Tuning an antibody against a putative addiction module antidote protein

The target is a putative addiction module antidote protein from Pseudomonadota, or possibly one domain of it. The binder is an antibody Fv with a heavy chain (HC) and a light chain (LC), each numbered sequentially.

Target sequence: MKKEKFSRLDPAEFLETEEEMRLYLQITLEENGIKSFQRALGTVARARGMNELAEKTGLGRQNLYKALTEEANPKIETISKVVEALGMKLTVSA

Starting Fv: VH: QVQLVESGGGLVKPGGSLRLSCVSSGFDISYNNMSWVRQAPGGGLEWVANIYPFDGDKYYVDSVKGRFTSSRDNTKNSLFLQLNSLRAEDTGIYYCTRRLASYFNWGQGTLVTVSS VL: DVVLTQSPLSLPVILGQPASISCRSSQSLVNEIGITLLNWFQQRPGQSPRRLIYKASKRASGVPERFSGSGSGTDFTLEISRVEAEDVGIYYCMQNLYEPYTFGQGTKVEIK

Here is the predicted structure of the unmutated complex.
Amino acid sequence: MKKEKFSRLDPAEFLETEEEMRLYLQITLEENGIKSFQRALGTVARARGMNELAEKTGLGRQNLYKALTEEANPKIETISKVVEALGMKLTVSA
Amino acid sequence: QVQLVESGGGLVKPGGSLRLSCVSSGFDISYNNMSWVRQAPGGGLEWVANIYPFDGDKYYVDSVKGRFTSSRDNTKNSLFLQLNSLRAEDTGIYYCTRRLASYFNWGQGTLVTVSS
Amino acid sequence: DVVLTQSPLSLPVILGQPASISCRSSQSLVNEIGITLLNWFQQRPGQSPRRLIYKASKRASGVPERFSGSGSGTDFTLEISRVEAEDVGIYYCMQNLYEPYTFGQGTKVEIK
Repeated sequence: MKKEKFSRLDPAEFLETEEEMRLYLQITLEENGIKSFQRALGTVARARGMNELAEKTGLGRQNLYKALTEEANPKIETISKVVEALGMKLTVSA
Repeated sequence: QVQLVESGGGLVKPGGSLRLSCVSSGFDISYNNMSWVRQAPGGGLEWVANIYPFDGDKYYVDSVKGRFTSSRDNTKNSLFLQLNSLRAEDTGIYYCTRRLASYFNWGQGTLVTVSS
Repeated sequence: DVVLTQSPLSLPVILGQPASISCRSSQSLVNEIGITLLNWFQQRPGQSPRRLIYKASKRASGVPERFSGSGSGTDFTLEISRVEAEDVGIYYCMQNLYEPYTFGQGTKVEIK
């Protein structure tokens, strides 16, 4: 039902393990597209730890946060650094 | 260590206004999902408002929509709830909360009494 | 809104004995990645609530092992294996899958 919007729930309220985070990112990309995936990366970064992720990517914490919104247009290199800092890999499948 | 300290409660007549504050420490409110929850005199708990990270999107329960407005000041690490057009059924203890998967923090609450 | 119905609403218990509280949801609390978003809170007299259990069965940090949660879908149980004097208070189930988040009515636990 529309008023019980799952999309407004902040997943940082339930994302705890790496498997939960990976599955959330995968489903979001597959079902909701790349802009939603960008926002989902930001959500996972908050659940995991913004300070650690900023250090691993070499981005300032505020810059990292701004880059991972639906409205942002980050470079693919930025997305790749975040994914790898989360311990994941970008892959292409046919 | 995480702390949430609410203030601004008091006695007010129906139709009146109050402004509640929640001063937070031990975490950065700009990256956290914050809420206002109230507890009626009979013990019932009700989510009043959800305040989402950074861009300030907000949810309000229908019973307070249009009357209550929440805001945050990230530079003061503080959350606010403006209570307008208060009614007797708004009486209760108002808690500020921070929500994450493995942590759920509550303040001590501030009492709002709406009575003629 | 999701309705959570607790049973019983008043629970007199005997120190050292087990106690059990149930919570039934008007709809499933499982999200799209298989996580169940049902929580249990304890409110001791004069204190703010604290979370005991999240994800239906996971014990929050610092919560004694005598507390356990179980259930899935719509039917959930909080168990206290051996009631201690400090367990007096009101216990609430809460769901955070759908806005508005909602609580059960509360179960008041008292020592007999």

The site spans helices and loops. It includes the target's aromatic F14, flanked by acidic E13, E16 and E20, and a more basic patch around R46, R61 and Y65. All structures and binding effects here are computed, so experiments could tell a different story. Each step makes its swaps on the template, meaning the best design so far.

1. HC A101 rests against target F14 and E16. What does HC A101P do? Result: Predicted affinity holds level, and the template stays. Proline touches target E13 through E16, but HC N33 loses its hydrogen bond to E13 and LC K58 its salt bridge to E16. Gains and losses may cancel.

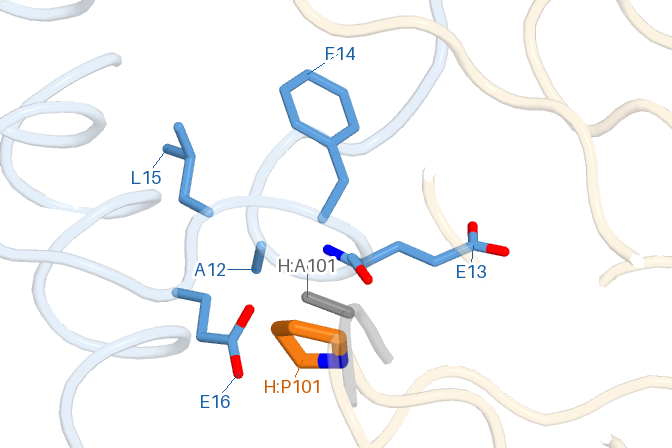
HC A101P beside target A12 through E16, with the old side chain gray, the new one orange and target residues blue. The close-ups each come from a single predicted structure, whose polar contacts are dashed; the text follows the consensus of the predictions, so the two can differ.

2. HC N33 touches target D10 and hydrogen-bonds to E13, while HC D57 forms a salt bridge with target R8. How does HC N33R/D57T fare? Result: The pair is predicted to weaken binding and is dropped. No reliable pose emerges. Arginine may be too bulky here despite the nearby acids, but either swap could be responsible.

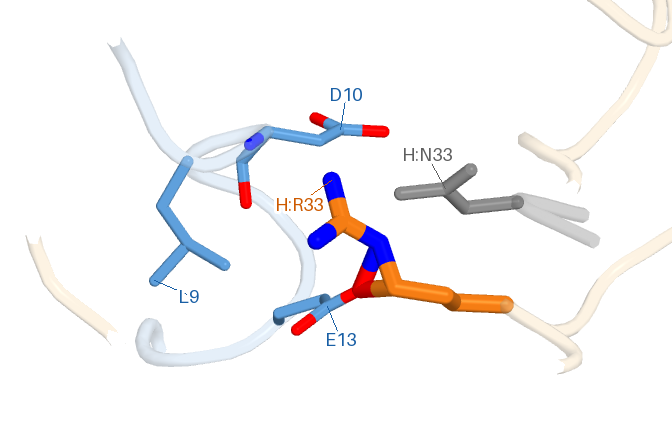
HC N33R with target L9, D10 and E13.

3. LC L37 lies against target F14, and framework residue LC Y54 hydrogen-bonds to target E16. What follows from LC L37E/Y54D? Result: Predicted affinity falls sharply, so the template stands. The binding geometry is uncertain, but the new acids probably sacrifice packing and repel the target's glutamates.

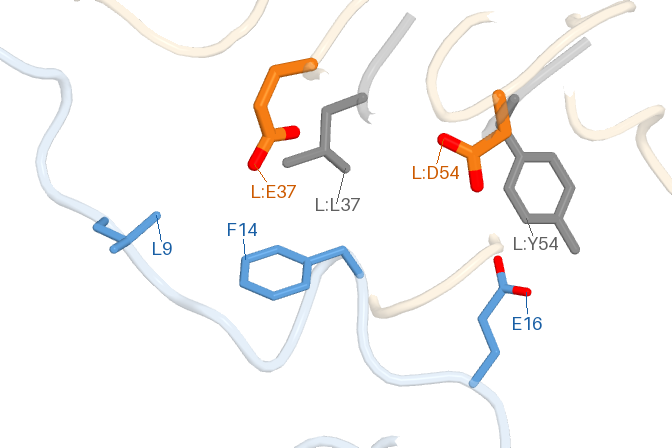
LC L37E/Y54D with target L9, F14 and E16.

4. HC L100 grazes target A12 and E13, and LC E32 contacts target F6. Does HC L100K with LC E32F matter? Result: Expected binding is about the same, and neither is kept. Phenylalanine meets target Y24 and I27, while lysine only brushes R46 and A47. Lost bonds from HC D28 to target R61 and HC N33 to target E13 may offset the new packing.

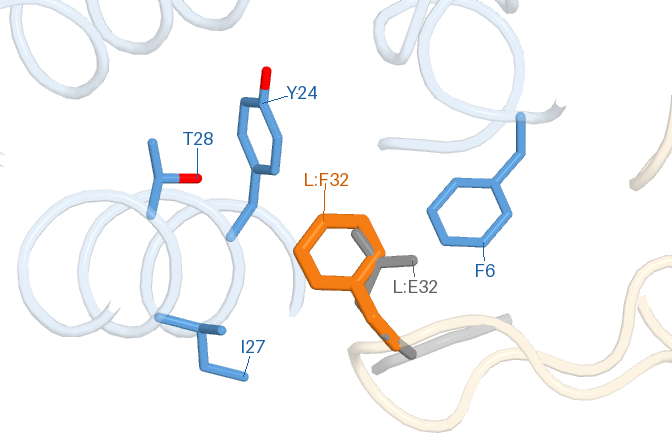
LC E32F with target F6, Y24, I27 and T28.

5. HC F54 sits against target Q62 and Y65, and LC I33 against target F14 and E20. What about HC F54D with LC I33M? Result: Predicted affinity hardly moves, leaving the template in place. Methionine extends its reach to target L23 and Y24, but aspartate merely skims R46 and Y65, and HC A101 leaves target F14. One patch plausibly gains what another loses.

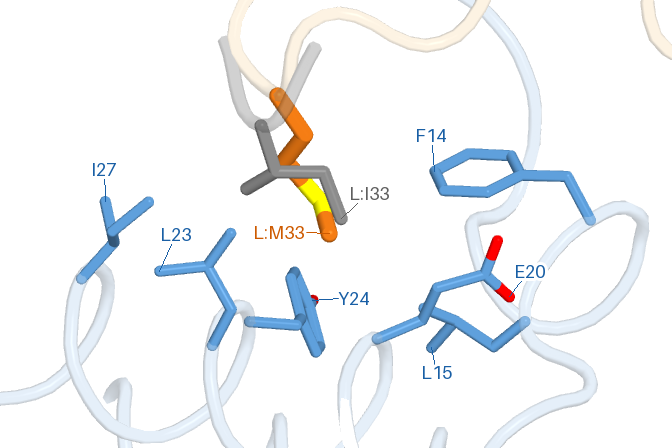
LC I33M with target F14, E20, L23 and Y24.

6. What if that same isoleucine, against target F14 and E20, undergoes the single swap LC I33T? Result: This is expected to be a much weaker binder and is discarded. There is no dependable pose to inspect. Since threonine is smaller and more polar, and methionine appears tolerated, the position likely needs a sizeable hydrophobic side chain.

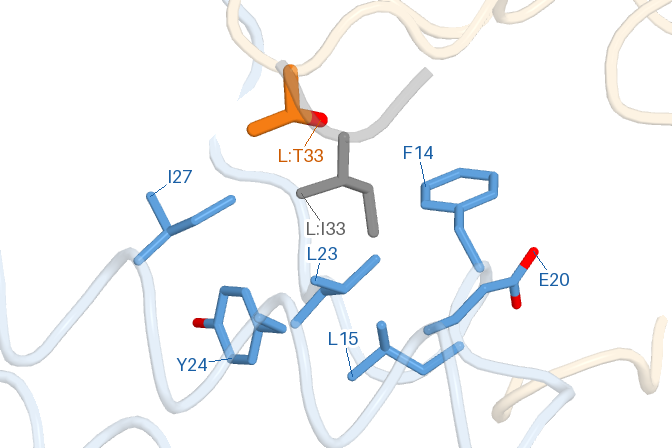
LC I33T with target F14, E20, L23 and Y24.

7. LC K58 forms a salt bridge with target E16, and LC N96 lightly touches target L9 and E13. What does LC K58A/N96R bring? Result: It is predicted to impair binding severely, and the template is unchanged. The complex cannot be placed with confidence. Removing the bridge, crowding the interface with arginine, or both could be the cause.

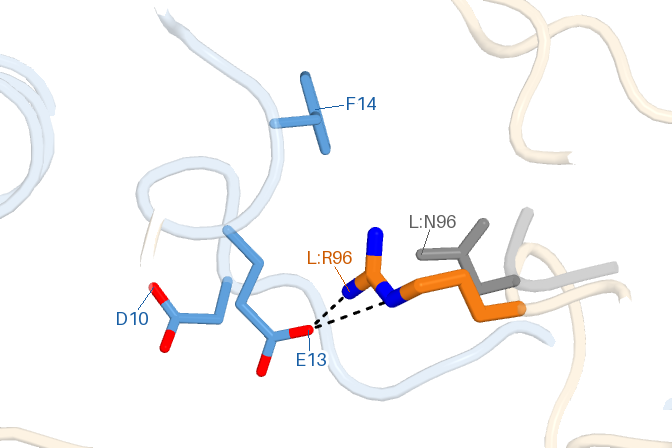
LC N96R with target D10, E13 and F14.

8. HC D55 has no lasting contact with the target. Does HC D55P make a difference? Result: Predicted binding is essentially unaltered, and aspartate stays. Proline makes no lasting contact either, and any stiffening of the loop seems to offer little.

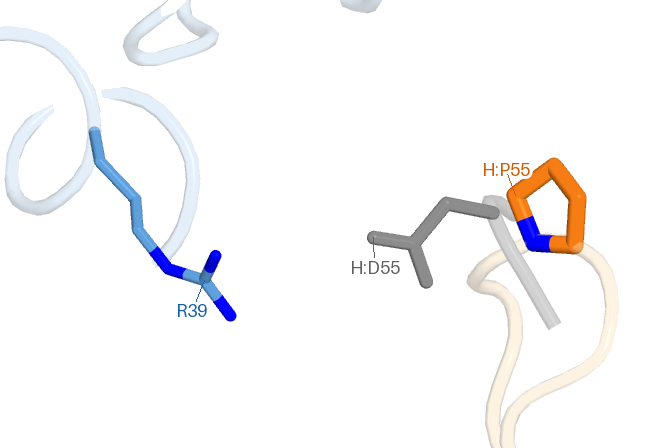
HC D55P with target R39.

9. HC Y31 leans on target R61 and Y65, while LC Y98 has no regular target partner. How does HC Y31M with LC Y98M perform? Result: The design is expected to bind about as well and is not adopted. HC M31 keeps only target R61, and LC M98 grazes target L9. HC Y59 gains target S7 while LC K55 loses its packing against target F14, suggesting an even trade.

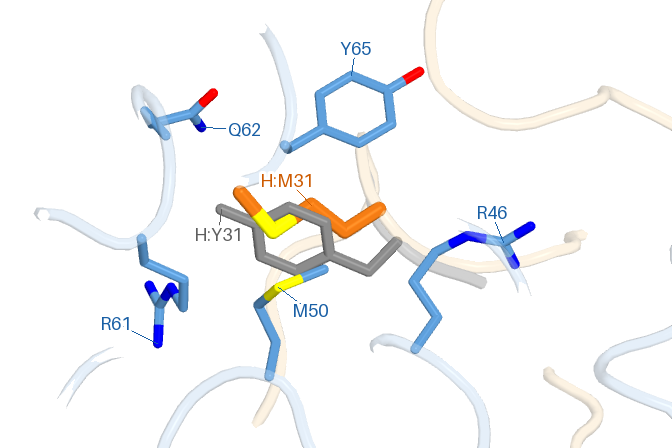
HC Y31M with target R61, Q62 and Y65.

10. With HC Y31 still against target R61 and Y65, and HC D57 paired with target R8, what does HC Y31D/D57S do? Result: Predicted affinity rises, and this becomes the template. HC D31 forms a salt bridge with target R61 and a hydrogen bond to Y65, while HC S57 has no steady partner. HC S30 now bonds to target R61 and HC S102 meets target E16, though HC N33 and A101 lose packing against target D10 and F14, respectively. Matching an acid to the basic patch is a likely reason, but neither swap is tested alone.

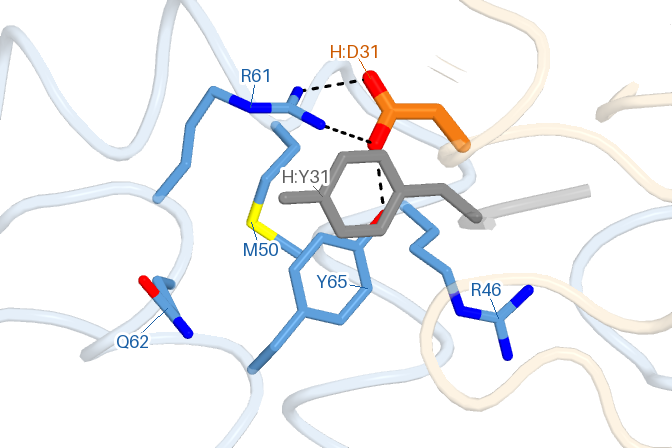
HC Y31D with target R61, Q62 and Y65.

11. HC S30 now hydrogen-bonds to target R61. What happens when HC S30T adds a methyl group? Result: Little changes in predicted affinity, so serine remains. Threonine only brushes target R61 and Y65, while HC N33 regains target D10. The serine's bond may be minor, or its loss compensated.

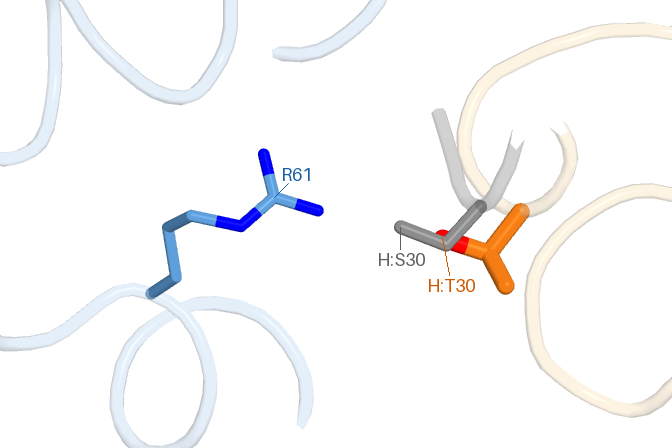
HC S30T with target R61.

12. LC N31 makes only glancing contact with target F14. How does LC N31F fare? Result: The swap is predicted to strengthen binding and joins the template. The ring nestles among target L9, P11, F14 and Y24, probably burying hydrophobic surface that asparagine leaves uncovered. Elsewhere, HC D55 pairs with target R8, and both LC N96 and the HC A101 backbone hydrogen-bond to target E13.

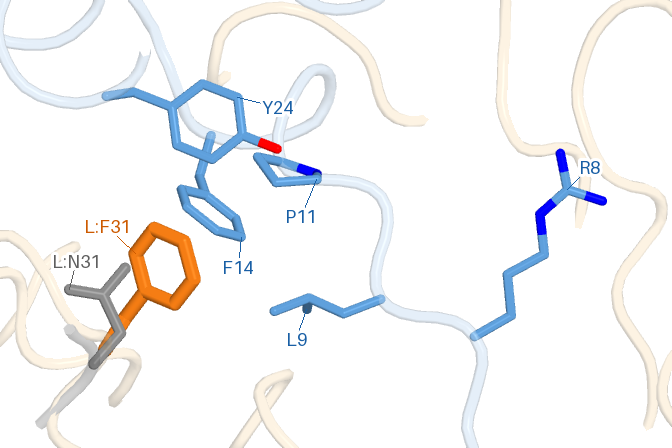
LC N31F with target L9, P11, F14 and Y24.

13. HC F54 rests on target Y65. What does the larger ring of HC F54W do? Result: Expected affinity is much the same, and the template holds. Tryptophan also rests on Y65, so extra size seems to add little. New contacts from HC N33 to target E13 and LC E99 to target R8 bring no evident benefit.

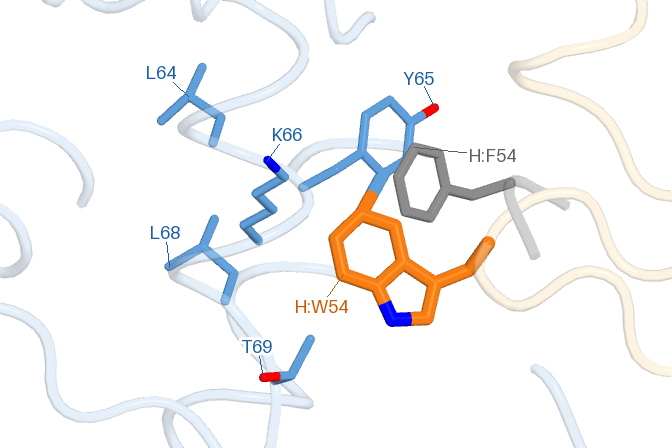
HC F54W with target L64, Y65 and K66.

14. HC F54 still meets target Y65, and LC E99 skims target S7 and R8. What comes of HC F54Y with LC E99Q? Result: Together they are predicted to improve binding, and both enter the template. Tyrosine keeps target Y65 and hydrogen-bonds to Q62. Glutamine lies against target S7 and bonds to the R8 backbone, which HC Y52 now also engages. These hydrogen bonds probably explain the gain, though each swap's share is unknown.

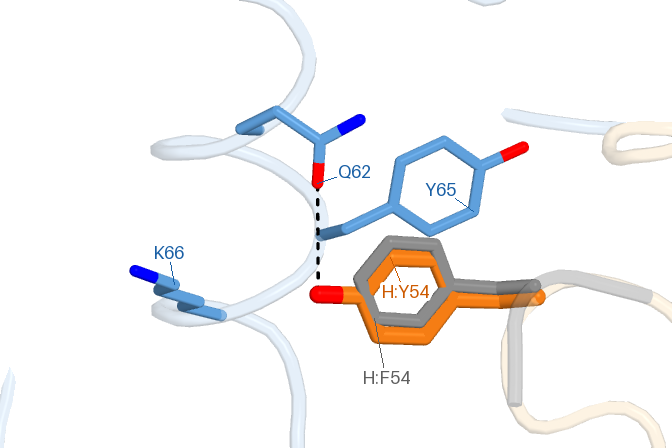
HC F54Y with target Q62, Y65 and K66.

15. HC A101 now shares a backbone hydrogen bond with target A12, and LC F31 sits among target L9, P11, F14 and Y24. What about HC A101P with LC F31D? Result: Predicted affinity falls, and the template is retained. The pose shifts. Proline touches target E13 through E16 without the backbone bond, and aspartate keeps only F14. Some HC contacts appear, but bonds to target D10, R61 and Y65 are lost. Losing the ring is the likelier cause, since proline is neutral in step 1, albeit on an earlier template.

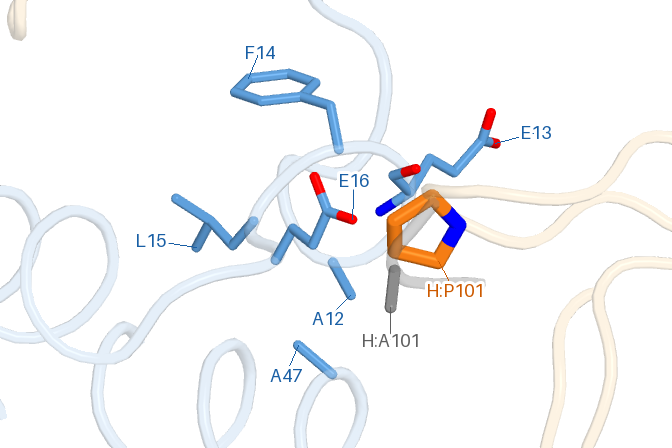
HC A101P with target A12 through E16 and A47.

The best design comes from step 14 and carries HC Y31D/F54Y/D57S and LC N31F/E99Q. It is expected to be a far stronger binder than the start, and its interface is modelled with confidence.

Final Fv: VH: QVQLVESGGGLVKPGGSLRLSCVSSGFDISDNNMSWVRQAPGGGLEWVANIYPYDGSKYYVDSVKGRFTSSRDNTKNSLFLQLNSLRAEDTGIYYCTRRLASYFNWGQGTLVTVSS VL: DVVLTQSPLSLPVILGQPASISCRSSQSLVFEIGITLLNWFQQRPGQSPRRLIYKASKRASGVPERFSGSGSGTDFTLEISRVEAEDVGIYYCMQNLYQPYTFGQGTKVEIK

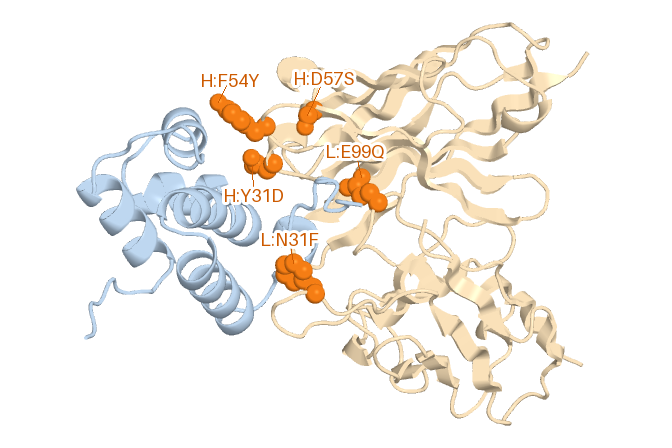
The final complex, with the target pale blue, the binder pale orange and side chains that differ from the start as orange spheres.

The predictions favor hydrophobic cover around target F14 and Y24: an aromatic ring at LC 31 and a sizeable nonpolar side chain at LC 33, supported by LC I35 and L37. The neighboring target acids take positive or hydrogen-bonding partners, with HC R99 and LC Y101 at E13, LC Y54 at E16, and LC K55 at E16 and E20.

At the basic patch, the favored design places acids at HC 28 and 31 against target R61, and a tyrosine at HC 54 against target Q62 and Y65. Target R8 is held by polar groups from LC Q99 and HC Y52, D55 and, in the final model, S57.

The predictions argue against a small polar residue at LC 33. From paired swaps, and so less certainly, they also discourage acids at LC 31, 37 and 54, and arginine at HC 33 or LC 96.